Researcher: An arginine juts from a helix crowded with basic residues on our target, bacterial tRNA pseudouridine synthase C. Facing it is a 73-residue minibinder.

Target: MTDATCQVLYEDNHLLVLAKPPGLAVIEGTRTHHSVYRWAQEYLRHKYGKRGGVYVGVVHRLDKPVSGVLLLARTSKAARRLSEQFRTAAVEKIYWAIVEGIFPATQGTLRDWLKKDARLGRVCVVAEETPGSRLAVVHYLRRGCGRGLTWLELRPQTGRTHQLRAQLAHRGHPIYGDTRYGSRHRFNEAIALHAHRLTIQHPVRREPLTFVADPPAPWACFTALGLPVRPQPRSE

Starting binder: TIEELKAEYDELEEEYNRAMAEDDADYDKIFATFDKMDAVEEKLYELTGYENLYEDLENGKSFDDVVDEIEAQ

Folding the sequences together gives this model.
């Protein structure tokens, strides 16, 4: 179903920026029509009265159970320029994560070599010499802890598949709800990983733009950690 | 023909999306696909002589938008 499961955060002639809900893949498989990509096509087709195909360029991805800011290009020219920014790490990304356990250091940098393990269906930290491995780097800041959980702010310098999930689990602190990486909890169809903020350079105007997405409503269960999350407003 | 160019562009969009769906982006493949899309745009210019093609693309019109404008003239 392609109803309003995504929230539009920003739109102009070149960009469409969404808050992706957890549980929705960015790009579908060959025969599914349930993805952010397809949602965006339908949104633009309906809004602008287009009868045929609608261009949508995916320039970065979020894992299916991850929520937050997703930037899409509305033209191939914008897609090319934005892809260059992601390739060169010229974007600024801030994630929020709730991890299991009390993360001991208040800040630091995690540097790991990652490789997909197809047999396990996940990404693993491996030795640098391992063929096919890729470097992954993230800076973290501990924002709060309690009840055996830690709220981390994460600033990845790289964008490897499952990077944050693998790096945090490797240290014994899996993301809450991320059962594939060892979490003891379920978080519906989500994991507590949220792409909170993305800063890019506009592909034409060449000015910085910052997009922010609030955590989804279920994150209200983490407010004791200090997160600024509210339940959906009640009418009065 | 314009129809053939649209079909070729659509195939390139699918190729791009397949490349982006792979684990860890292969930017060599991605930018090679963009280069092919640029070549299709150049063929459209050669076929139609549409003076505003590159300006329109730069100002936020998609390939499909440009084709629609050409066919509306």

Modeller: Every structure and binding outcome here is computed, not measured. Each variant is compared with the parent, the best design so far.

Researcher: If the binder variant Y9M/D24E were made, would it lose grip on the target?

Modeller: Yes, its predicted grip would loosen greatly. In helix 1, Met9 loses Tyr9's hydrogen bond to target Ser76. In the loop, Glu24 gains a salt bridge to target Arg134 but keeps only part of Asp24's hydrogen bonding to target Thr161. Either swap could be responsible.

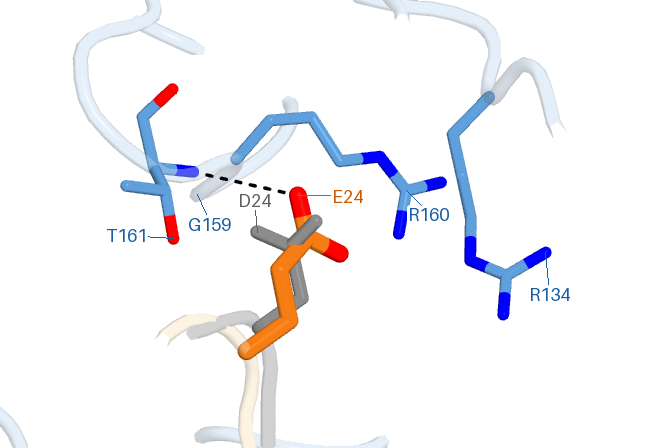
D24E beside target Arg134, Arg160 and Thr161, with the old side chain gray, the new one orange and target residues blue. These views use one predicted model apiece and draw its polar contacts as dashes; the discussion ignores those that don't recur across predictions.

Researcher: Classify the effect of F31N on binding as increased, decreased or unchanged.

Modeller: Sharply decreased, in the prediction. Phe31, in helix 2, lies against target Arg80, Ser83, Glu84 and Arg87, while asparagine only grazes Arg80 and Glu84. The ring probably covers the carbon stems of those charged side chains as a small amide cannot.

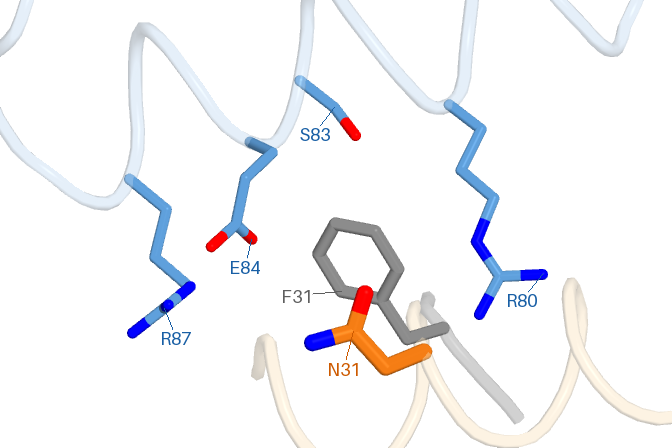
F31N with target Arg80, Ser83, Glu84 and Arg87.

Researcher: Is R18A/A21L an upgrade?

Modeller: Yes, a predicted upgrade, and it becomes the parent. Both swaps are in helix 1, where position 18 makes no lasting target contact either way. Leu21 keeps Ala21's contact with target Ile27 and reaches Glu28, though a backbone hydrogen bond to target Arg61 goes. The added packing may help, but neither swap is tested alone.

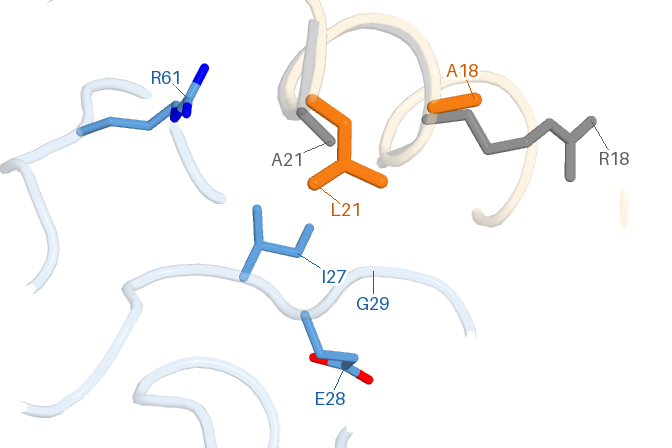
R18A/A21L with target Ile27, Glu28 and Arg61.

Researcher: Say whether D38L raises binding.

Modeller: It doesn't; it lowers predicted binding steeply. Asp38, in helix 2, forms salt bridges with target Lys77 and Arg80. Leucine merely brushes Lys77, and the binder shifts on the target. This basic patch seems to need an opposing charge.

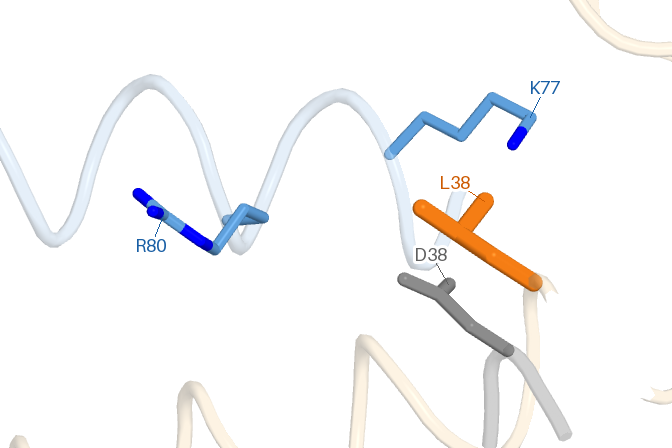
D38L with target Lys77 and Arg80.

Researcher: Would N17I loosen the binder's grip?

Modeller: Yes, its modelled grip would loosen. Asn17, in helix 1, touches target Ile27 and hydrogen-bonds to target Tyr37. Isoleucine retains only packing against Tyr37, so the polar amide may fit this spot better.

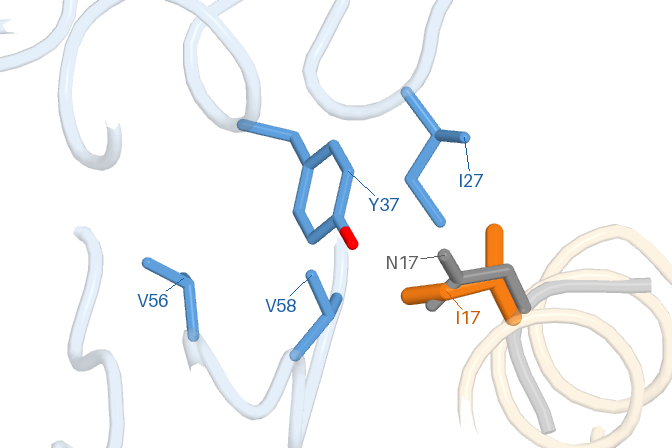
N17I with target Ile27, Tyr37, Val56 and Val58.

Researcher: Does Y16H leave binding increased, decreased or unchanged?

Modeller: Increased, by prediction, so it joins the parent. His16, in helix 1, keeps tyrosine's hydrogen bond to the backbone of target Val58 but sheds the packing there. Binder Glu13 gains hydrogen bonds to target Tyr37 and the Val56 backbone, while binder Asn17 loses its bond to Tyr37. The smaller ring may let the helix settle differently.

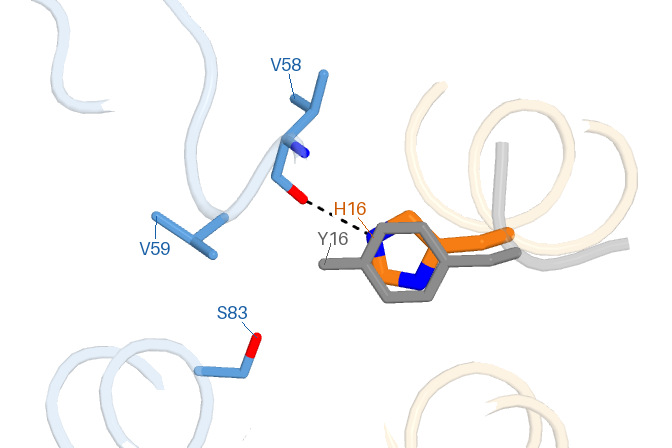
Y16H with target Val58, Val59 and Ser83.

Researcher: Does E13L/D35S count as an upgrade?

Modeller: No, a large predicted downgrade. Leu13, in helix 1, still touches target Tyr55 but cannot make Glu13's hydrogen bonds. Ser35, in helix 2, gives up Asp35's salt bridge to target Arg80. Both swaps remove polar links, so their shares of the loss are unclear.

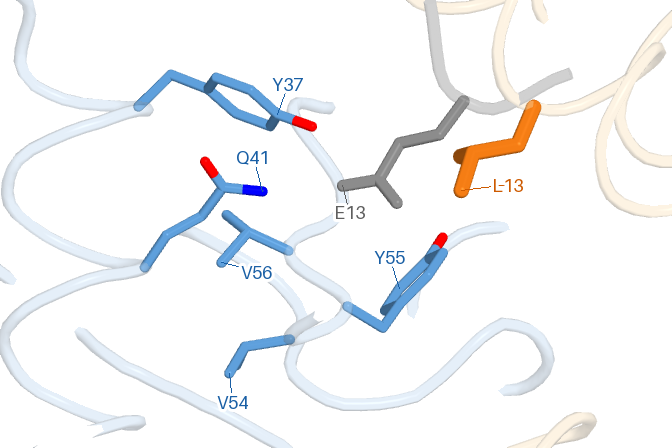
E13L with target Tyr37, Tyr55 and Val56.

Researcher: Say whether E58G raises binding.

Modeller: It doesn't; computed binding is about flat, and the parent stays. Glu58, in helix 3, pairs with target Arg81, whereas glycine only skims target His14 and Val204. That salt bridge appears dispensable.

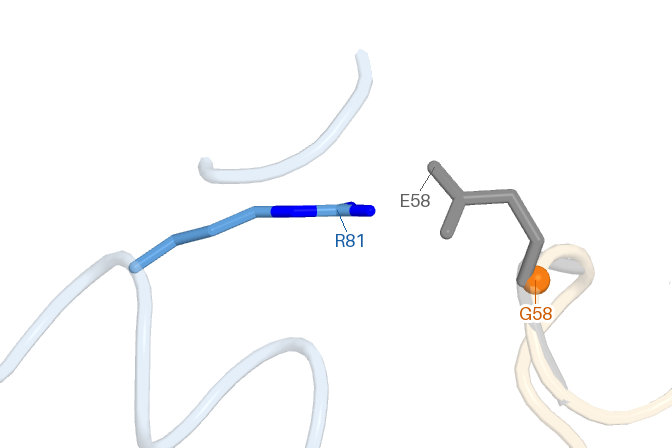
E58G with target Arg81.

Researcher: If Y27L/F31H were made, would it lose grip?

Modeller: Yes, its grip is expected to loosen greatly. In helix 2, Leu27 preserves Tyr27's contact with target Arg87. His31 touches and hydrogen-bonds to target Glu84 but loses the rest of Phe31's packing. That echoes F31N, although Y27L may contribute.

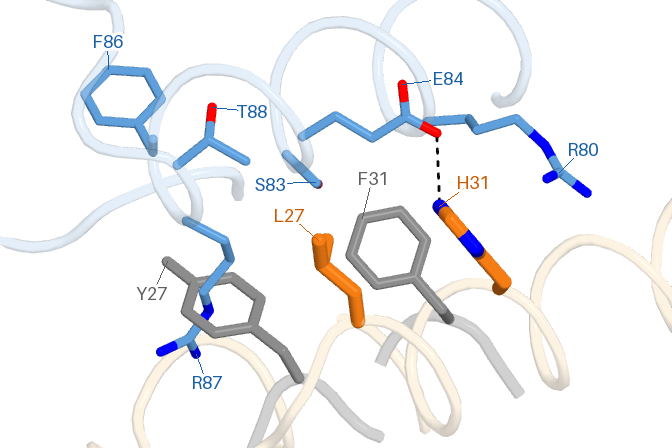
Y27L/F31H with target Arg80, Ser83, Glu84 and Arg87.

Researcher: How would you classify the effect of E13Q on binding?

Modeller: Essentially unchanged in the prediction, so the parent keeps Glu13. Glutamine maintains the hydrogen bonds to target Tyr37 and the Val56 backbone, along with the Tyr55 contact. Hydrogen bonding therefore seems to matter more than charge here.

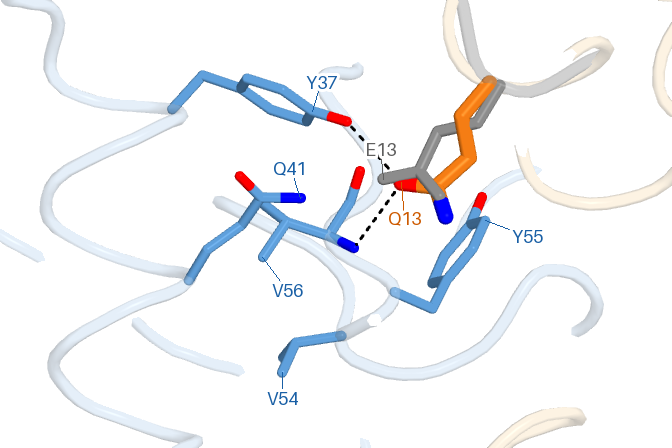
E13Q with target Tyr37, Tyr55 and Val56.

Researcher: Is I30Y an upgrade?

Modeller: No, a modelled downgrade. Ile30, in helix 2, hardly reaches target Ser83. Tyrosine hydrogen-bonds to Ser83 and to the backbone of target Val58, but binder His16 loses its own Val58 bond and contacts target Tyr55 instead. The bulky newcomer may displace a useful neighbour.

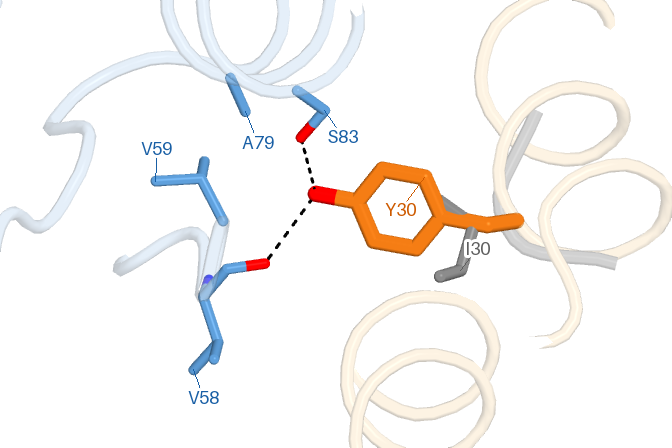
I30Y with target Val58, Val59, Ala79 and Ser83.

Researcher: Does D64E raise binding?

Modeller: It doesn't; predicted binding is roughly level, and the parent stands. Asp64, in helix 4, touches target Gly53 and hydrogen-bonds to the backbone of target Tyr55. Glutamate trades that bond for packing against Tyr55, apparently an even exchange.

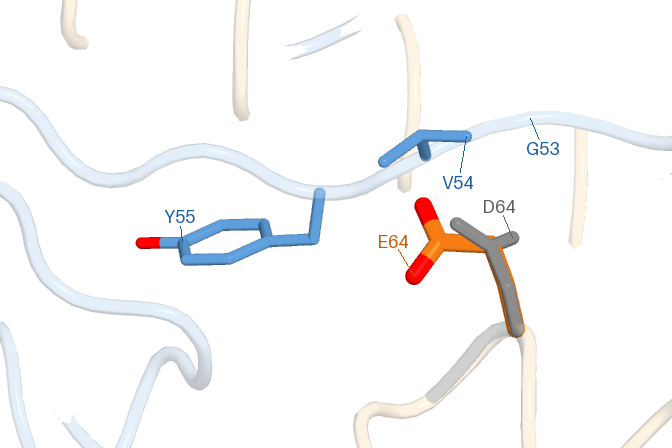
D64E with target Gly53, Val54 and Tyr55.

Researcher: Would the M20L/F31S variant lose grip?

Modeller: Yes, its computed grip would be far looser. Met20, in helix 1, lies along target Val58 through Arg61, while branched leucine only grazes Val58 and Val59. Ser31 reduces Phe31's broad contact to a faint touch on target Arg80. Both patches lose packing together, so the cost of M20L alone is unknown.

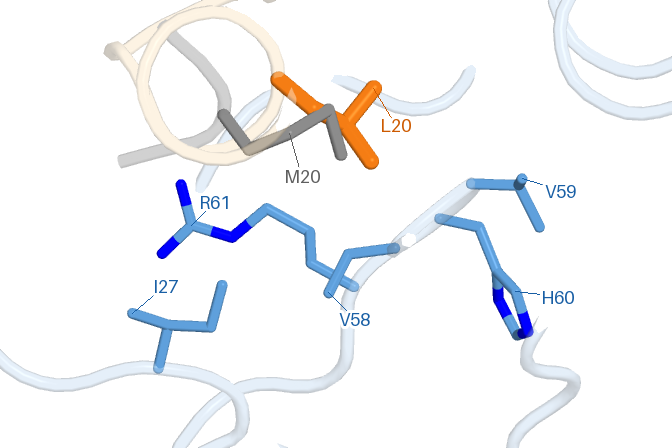
M20L with target Val58, Val59, His60 and Arg61.

Researcher: Classify E22L: is binding increased, decreased or unchanged?

Modeller: About unchanged, as modelled, and the swap is not kept. This loop position hydrogen-bonds to target Arg61 through its own backbone, which works with either side chain.

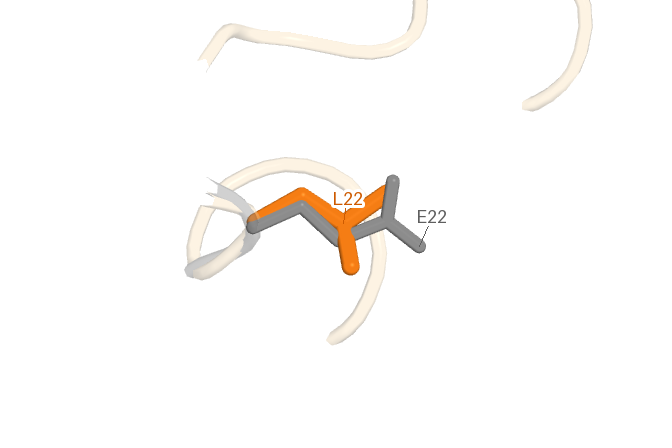
E22L, with no target residue near enough to be drawn.

Researcher: Is D64Y an upgrade?

Modeller: Yes, a predicted upgrade, and it is carried forward. Tyr64 loses aspartate's hydrogen bond but spreads across target Gly53, Val54 and Tyr55. Hydrogen bonds also appear from binder Leu21 to target Arg61 and from binder Asp68 to target Gly52. A broad ring probably covers this loop better than either acid does.

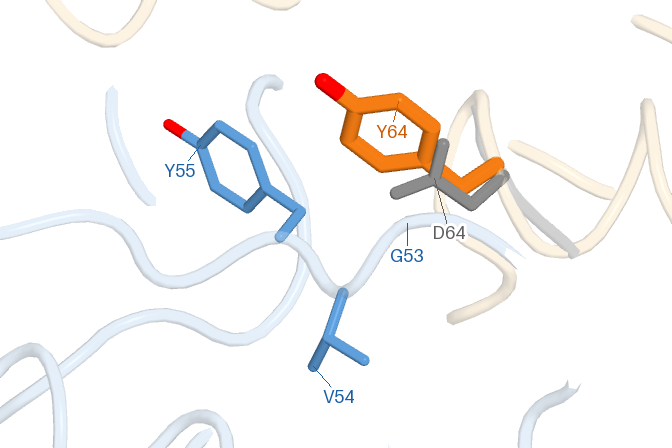
D64Y with target Gly53, Val54 and Tyr55.

Researcher: Which design ranks best overall?

Modeller: The one carrying Y16H/R18A/A21L/D64Y. It is predicted to bind far better than the start, with a confidently modelled interface.

Final binder: TIEELKAEYDELEEEHNAAMLEDDADYDKIFATFDKMDAVEEKLYELTGYENLYEDLENGKSFYDVVDEIEAQ

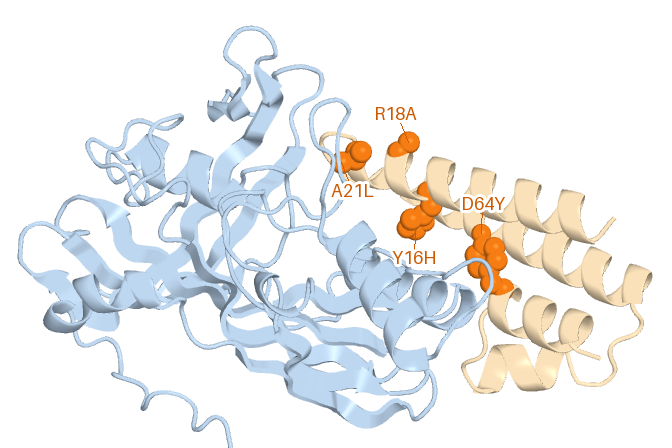
The final complex, with the target pale blue, the binder pale orange and side chains that differ from the start as orange spheres.

Researcher: What does this target want from a binder?

Modeller: Against the target's basic helix, the predictions favor a broad nonpolar ring at binder position 31 and an acid at 38, facing target Lys77 and Arg80. Single swaps support both. Along the target stretch from Gly53 to Arg61, they favor tyrosine at binder position 64, histidine at 16 and a hydrogen-bonding glutamate or glutamine at 13, with asparagine preferred to isoleucine at nearby 17. Binder Tyr9, Met20, Leu21, Asp24, Tyr27 and Asp35 look worth keeping, though their evidence comes only from paired swaps. Binder positions 22 and 58 appear tolerant.

The predictions disfavor a smaller polar residue at 31, a hydrophobic replacement for the acid at 38, and a bulky ring at 30, where new hydrogen bonds come with the loss of existing contacts.